The target was an acylphosphatase from Bacteroidota: MQQTVSIIISGKVQGVFFRQSTKEKALELGLTGKVSNLPDGTVHIVATGSPDALELLSAWCQQGPPKANVFSVTIEKLPLQVFEKFMIDRFK

The starting binder was a nanobody, numbered sequentially along its chain: QVQLQESGGGLVQAGGSLRLSCAASGFRFVPLGMGWYRQAPGKEREFVAWIRLFGRTKYADSVKGRFTISRDNAKNTVYLQMNSLKPEDTAVYYCARSDLSRPWEPAYWGQGTQVTVSS

Co-folded model of the target and the binder:
């Protein structure tokens, strides 16, 4: 059974390898989706996979990589979305 | 530090309903699991209901079909809707939540709220 979730992370979360670390964790967990930095300073993840894998990603996001300082995490279920891989979206 | 605060307990007649709430404060994280246990006088604390981060639930056989657990992740709150209450449901109800690694295991406990069901 697959689900899609949105995870929004606030705090000192940009410029600390959050997106790259998320991609590495998602690949380890077998998840697909995307991660991006938002203009408001948050990190936004959309991830698809098993509920157990999504729980583990959600738990990891609440700690983040070593240089991050996570203040809050907002987690919501979304309608199922299919992705071919896990990607970093970049602003240009 | 971190706190769990139950509310919604009280006295109710058999066949009635109550809704328990448990709000968490002092936490910066959303737990993998939250739920309820209960303890009647002279008995050991027993499992009632548990809900995981994305809605997967488990219930004790004695409450299936009568009790419904739900959670609001934005409010960091878990609820227990108790319908068709029986005198044997009388107990102190304890809210519990997991840490970030063991989704089915209580790691933090509330102070408890009394539920009394009169016949």
């Amino acid at each position: 059974m697959q689900q899609t979730v949105s995870i929004i992370i606030s705090g000192k979360v940009q410029g600390v390898f959050f997106r790259q670390s998320t991609k590495e964790k998602a690949l380890e967990l077998g998840l697909t989706g995307k991660v991006s930095n938002l203009p408001d300073g948050t990190v936004h993840i959309v991830a698809t996979g098993s509920p157990d894998a999504l729980e583990l990603l959600s738990a990891w996001c609440q700690q983040g990589p070593p240089k991050a300082n996570v203040f809050s995490v907002t987690i919501e279920k979304l309608p199922l979305q299919v992705f071919e891989k896990f990607m970093i979206d970049r602003f240009k | 530090q971190v706190q769990l605060q139950e509310s919604g307990g009280g006295l109710v007649q058999a066949g009635g309903s109550l809704r328990l709430s448990c709000a968490a404060s002092g936490f910066r994280f959303v737990p993998l699991g939250m739920g309820w246990y209960r303890q009647a006088p002279g008995k050991e604390r027993e499992f009632v209901a548990w809900i995981r981060l994305f809605g997967r639930t488990k219930y004790a056989d004695s409450v299936k079909g009568r009790f419904t657990i739900s959670r609001d992740n934005a409010k960091n709150t878990v609820y227990l809707q108790m319908n068709s209450l029986k005198p044997e449901d009388t107990a102190v109800y304890y809210c519990a939540r997991s840490d970030l690694s063991r989704p089915w295991e209580p790691a933090y406990w509330g102070q408890g709220t009394q539920v009394t069901v009169s016949s």

All structures and outcomes below were predicted by computer, and nothing was measured at the bench.

## Mutant 1: Val30→Trp

Val30, in the binder's CDR1 loop, lay against target Ile75 and made a backbone hydrogen bond to target Gln62. With tryptophan there, predicted binding was about the same, so the starting design remained the incumbent, the best so far and the parent of the next mutant. Trp30 kept both interactions and added packing on target Gln62 and Val73, while contacts elsewhere came and went. Touching more of the target did not guarantee a gain.

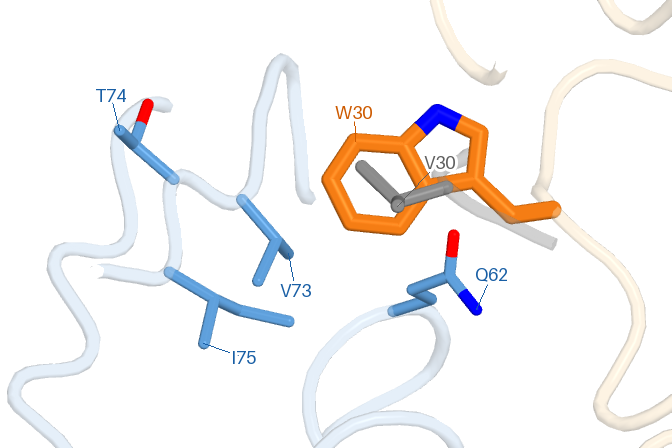
Val30→Trp beside target Gln62, Val73 and Ile75, with the old side chain gray, the new one orange and target residues blue. Throughout, dashed lines are the polar contacts of just the one model drawn; only those that persist from model to model count as bonds in the text.

## Mutant 2: Phe29→Ser

Phe29 in CDR1 only grazed target Gln62. Serine ranked worse and was dropped. It grazed Gln62 too, but binder Leu32 lost its contact with target Glu55. The aromatic ring may have helped shape the loop.

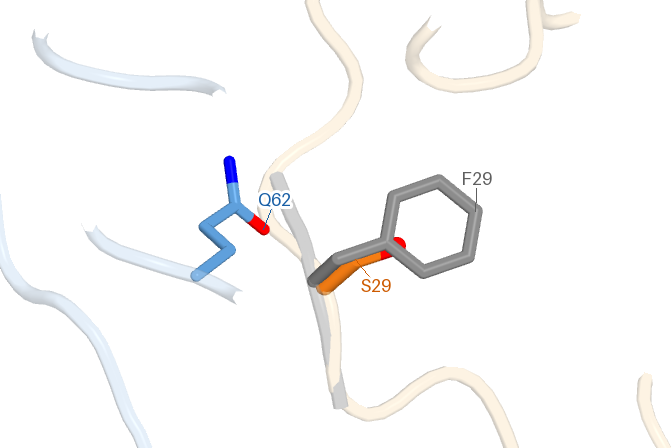
Phe29→Ser near target Gln62.

## Mutant 3: Arg28→Met/Arg52→Lys

Arg28 in CDR1 rested on target Phe71, while Arg52 in CDR2 formed salt bridges with target Asp52 and Glu55. Computed binding went down sharply, and the incumbent stayed. The mutant could not be placed reliably on the target, so there were no new contacts to inspect. Either mutation could have been responsible.

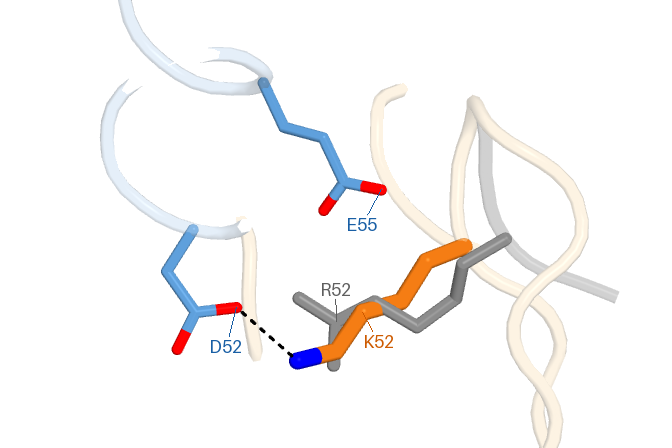
Arg52→Lys with target Asp52 and Glu55.

## Mutant 4: Arg28→Tyr/Arg52→Lys

An aromatic ring replaced the arginine on target Phe71, and lysine again replaced the salt-bridging Arg52. This pair ranked far worse and was discarded. Its binding geometry was uncertain, leaving no evidence that tyrosine had paired with the target's ring.

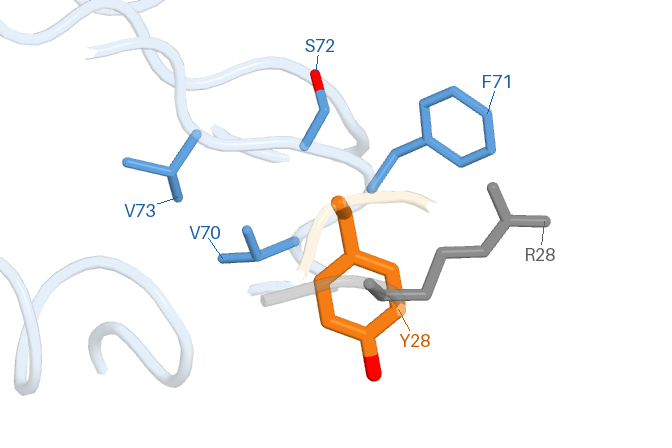
Arg28→Tyr beside target Val70, Phe71, Ser72 and Val73.

## Mutant 5: Leu53→Gln

Leu53 in CDR2 sat against target Glu55 and Ile75. Glutamine was predicted to weaken binding greatly, so leucine stayed. No trustworthy complex emerged, but this single mutation showed that position 53 mattered. A polar amide was probably a poor substitute for a hydrocarbon side chain beside target Ile75.

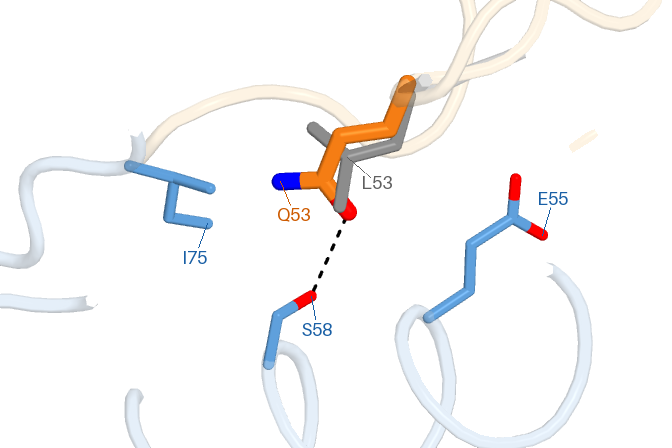
Leu53→Gln among target Glu55, Ser58 and Ile75.

## Mutant 6: Leu53→His/Leu100→Glu

Two binder leucines became polar: Leu53, on target Glu55 and Ile75, and Leu100 in CDR3, on target Ala59 and Gln62. The mutant came out far behind in the prediction and was set aside. It had no dependable placement. Lost hydrophobic packing was a plausible cause, though the two effects could not be separated.

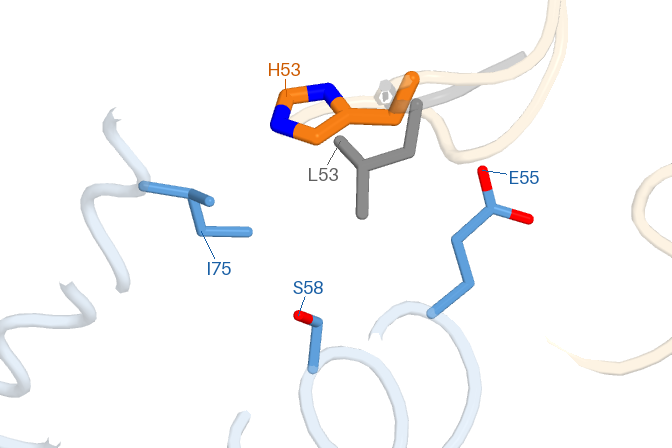
Leu53→His with target Glu55, Ser58 and Ile75.

## Mutant 7: Arg28→Leu/Arg52→Lys/Phe54→Met

The two arginines changed together with CDR2's Phe54, which touched target Val5, Leu54, Glu55, Ile75 and Lys77 and made a backbone hydrogen bond to the last. Predicted binding was much weaker, and the incumbent held. Without a reliable complex, methionine's fit in that largely hydrophobic patch could not be judged.

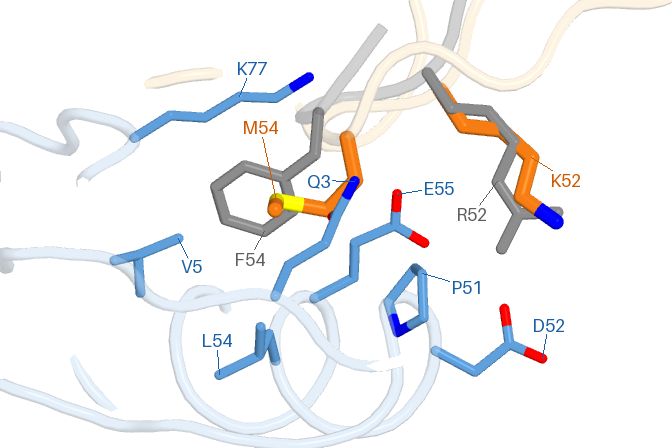
Phe54→Met and Arg52→Lys near target Val5, Asp52, Leu54, Glu55 and Lys77.

## Mutant 8: Arg28→Thr/Arg52→Lys/Phe54→Tyr

The same three contact residues changed, this time keeping a ring at binder position 54. The combination ranked far worse and was not kept. Its placement was again unresolved. Every mutant carrying Lys52 had fared badly, but each had also lost Arg28, so lysine alone could not be blamed.

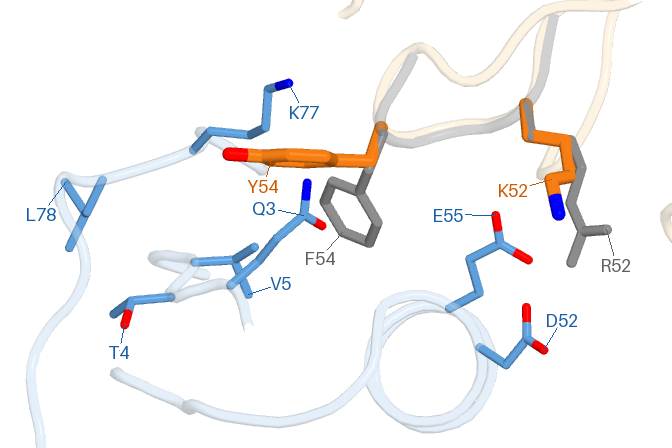
Phe54→Tyr and Arg52→Lys, laid onto the earlier design's pose, near target Val5, Asp52, Glu55 and Lys77.

## Mutant 9: Val30→Ile/Leu53→Asp/Leu100→Phe

Binder Val30 and Leu53 both touched target Ile75, while binder Leu100 met target Ala59 and Gln62. Computed binding fell steeply, leaving the incumbent in place. No credible arrangement was found. Asp53 was a reasonable suspect, since it would bring a negative charge next to target Glu55, but its effect was not isolated.

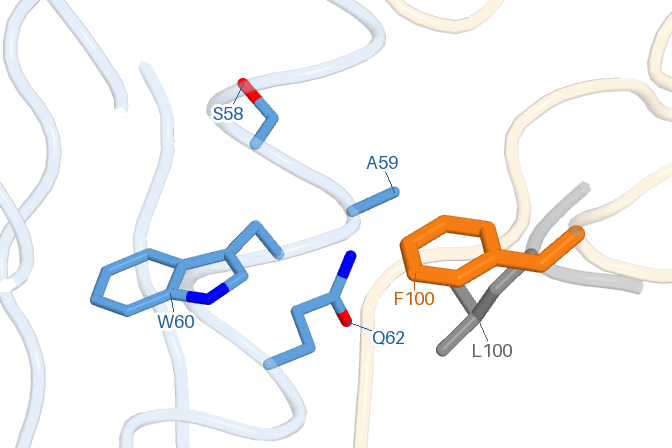
Leu100→Phe, overlaid on the earlier design's pose, beside target Ser58, Ala59, Trp60 and Gln62.

## Mutant 10: Val30→Leu/Pro103→Leu

Binder Val30 contacted target Gln62 and Ile75, whereas Pro103 in CDR3 scarcely reached target Glu55. The pair was predicted to strengthen binding, and this mutant became the incumbent.

Leu30 kept only the backbone bond to target Gln62, and Leu103 settled against Asp52 and Leu56 on the target's helix. Binder Leu32 also reached target Leu56, and binder Phe54 gained a backbone hydrogen bond to target Glu55. Some contacts disappeared, including that of binder Arg28 with target Phe71. Fuller coverage of the helix may explain the gain, though neither mutation was tested alone.

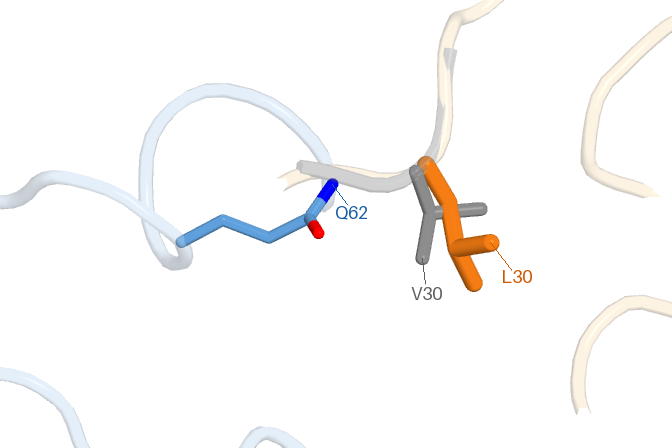
Val30→Leu near target Gln62, with the old binder laid onto the new pose.

## Mutant 11: Leu30→Val/Leu32→Ile/Phe54→Leu

Binder position 30, hydrogen-bonded to target Gln62, returned to valine. Leu32 in CDR1 had touched target Glu55, Leu56 and Ala59, and Phe54 had touched target Leu54, Glu55, Ser58 and Ile75. The mutant came out ahead in the prediction, and all three mutations were carried forward.

Val30 and Ile32 kept their predecessors' contacts. The binder's new Leu54 gave up target Ser58 but added Val5 and Lys77, with backbone hydrogen bonds to both Glu55 and Lys77. Next door, binder Leu53 gained packing on target Glu55 and Ile75 and a backbone bond to Glu55. A smaller side chain at 54 may have let CDR2 sit closer, but the credit belonged to the set.

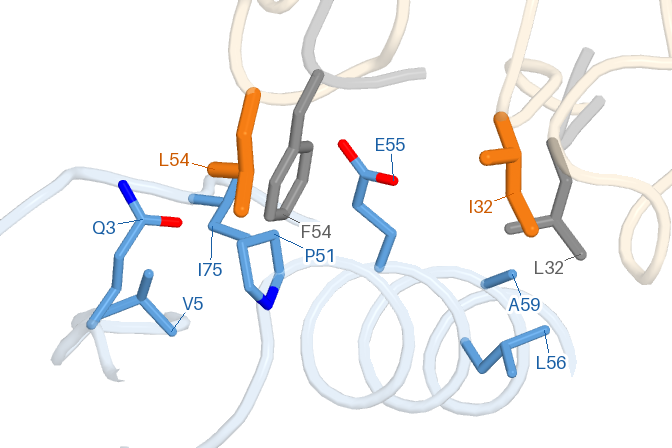
Phe54→Leu and Leu32→Ile with target Val5, Glu55, Leu56, Ala59 and Ile75.

## Mutant 12: Ile32→Val

Binder Ile32 spanned target Glu55, Leu56 and Ala59. Trimming it by one carbon made predicted binding weaker, so isoleucine stayed. Val32 reached only Glu55, suggesting that it was too short to cover the helix's hydrophobic surface.

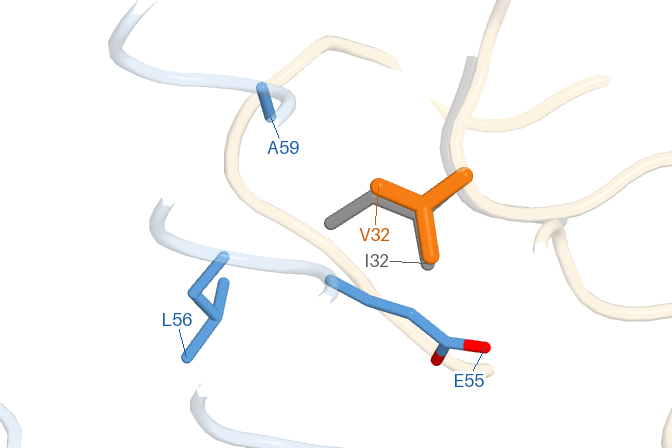
Ile32→Val against target Glu55, Leu56 and Ala59.

## Mutant 13: Ile32→Leu/Trp104→Phe

Ile32, on that same patch, changed along with CDR3's Trp104, which had no consistent contact with the target. The result ranked far worse and was discarded. Leu32 missed target Leu56, binder Val30 lost its bond to target Gln62, and binder Leu100 left target Ala59. New contacts appeared with target Pro51, Val70 and Ser72. Since earlier incumbents had carried Leu32, the loss hinted that Trp104 supported the binding loops from within, although this pair could not establish that.

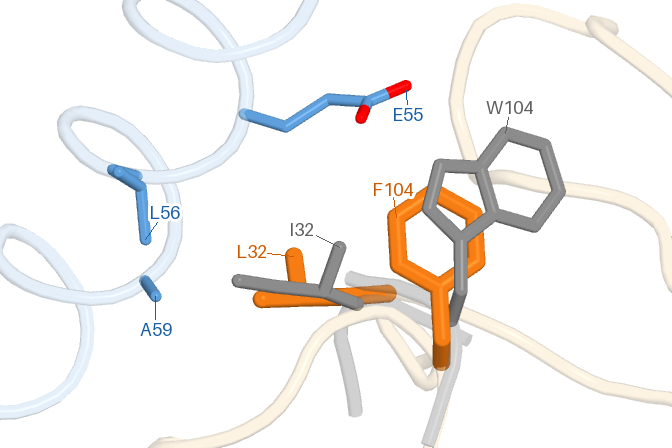
Ile32→Leu and Trp104→Phe with target Glu55, Leu56 and Ala59.

## Mutant 14: Arg52→Leu

Binder Arg52 formed salt bridges with target Asp52 and Glu55 and also leaned on Glu55. With leucine, computed binding went up, making this the new incumbent.

Leu52 kept the packing on target Glu55 without either bridge. Binder Leu53 shifted its packing from target Glu55 and Ile75 to Ser58 and Ala59, binder Phe29 reached target Gln63, and binder Leu54 left target Val5. Exposed salt bridges often contribute little, because charged groups must shed water to form them. A compact hydrophobic residue may have seated the loop better.

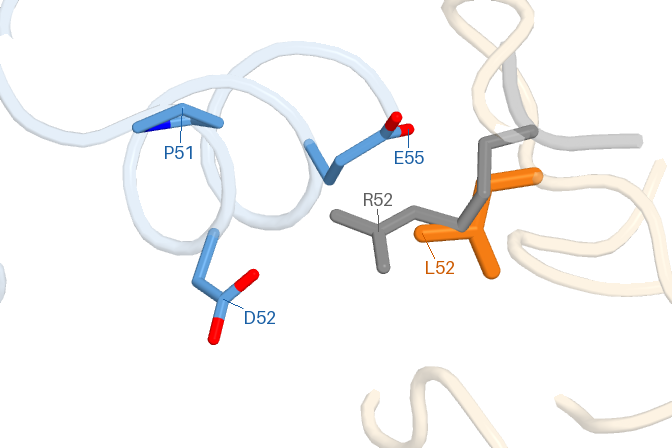
Arg52→Leu beside target Pro51, Asp52 and Glu55.

## Mutant 15: Leu52→Arg/Leu53→His

Binder Leu52 touched target Glu55, while Leu53 lay on target Ser58 and Ala59 and made a backbone bond to Glu55. The pair was predicted to weaken binding greatly, and both leucines were retained. Arg52 recovered its salt bridges, but His53 merely rested on Glu55, without the backbone bond or the other packing. Undoing the previous gain probably cost something, and histidine likely added to the loss, consistent with the other polar substitutions at 53.

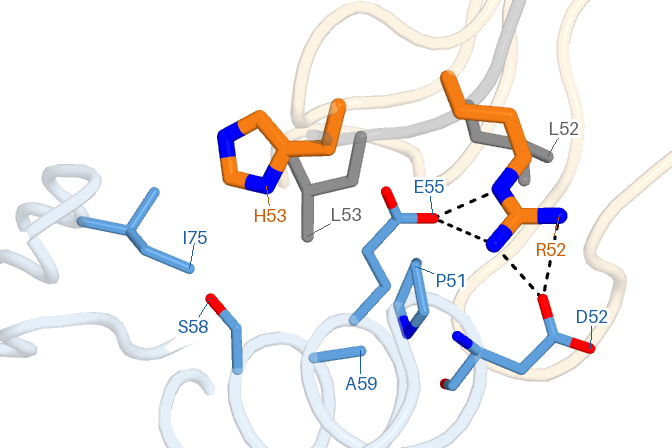
Leu53→His and Leu52→Arg near target Asp52, Glu55, Ser58 and Ala59.

## Mutant 16: Leu53→Tyr

Tyrosine replaced the binder leucine lying on target Ser58 and Ala59. It ranked worse, and the incumbent stood. Tyr53 preserved leucine's interactions and also reached target Gln62 and Ile75, so the contacts did not explain the decline.

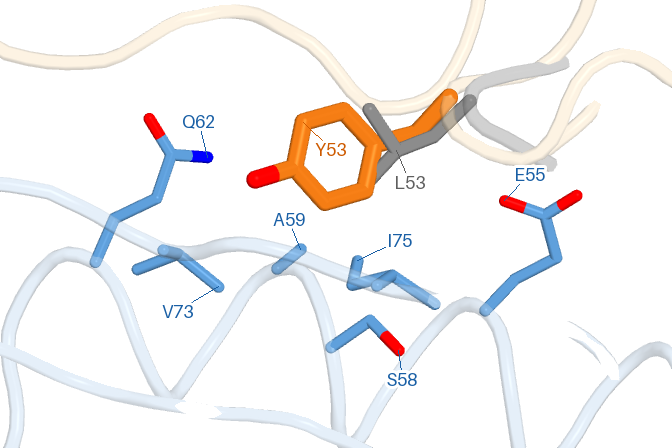
Leu53→Tyr among target Glu55, Ser58, Ala59, Gln62 and Ile75.

## The final design and what the target favored

Mutant 14 was the best overall. Carrying Leu32→Ile/Arg52→Leu/Phe54→Leu/Pro103→Leu, it ranked far better than the start, and its interface was predicted with confidence.

Its sequence was: QVQLQESGGGLVQAGGSLRLSCAASGFRFVPIGMGWYRQAPGKEREFVAWILLLGRTKYADSVKGRFTISRDNAKNTVYLQMNSLKPEDTAVYYCARSDLSRLWEPAYWGQGTQVTVSS

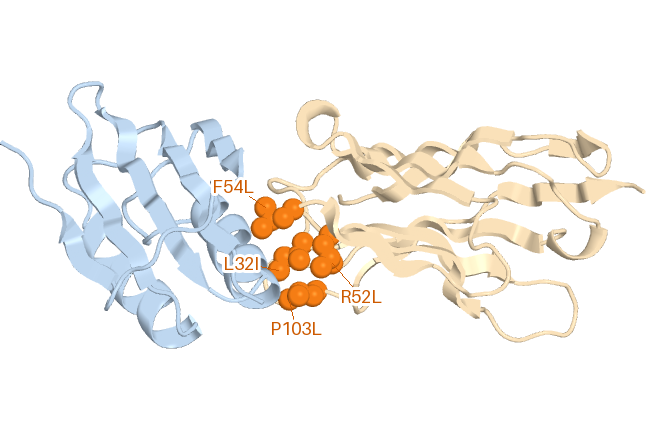
The whole final complex, with the target pale blue, the binder pale orange and side chains that differ from the start as orange spheres.

The predictions favored medium-sized aliphatic side chains along the target's helical surface from Pro51 to Gln63 and the neighboring strand at Ile75. Single mutations supported isoleucine over valine at binder position 32, leucine over arginine at 52, and leucine over glutamine or tyrosine at 53. Binder Leu54, bridging helix and strand, and Leu103, covering target Asp52, Glu55 and Leu56, were favored only as parts of combinations.

Binder Phe29 and Leu100 completed the packing. The modelled polar links were backbone hydrogen bonds from binder Val30 to target Gln62 and from binder Leu53 and Leu54 to target Glu55, plus salt bridges from binder Arg56 to target Asp52 and Glu55.

The predictions argued against polar, charged or bulky replacements for binder Leu53, and against shrinking Phe29 or Ile32. They also disfavored Lys52 combined with loss of Arg28, and Phe104 combined with Leu32. Despite its acidic residues, this site appeared to reward a close hydrophobic fit more than additional salt bridges.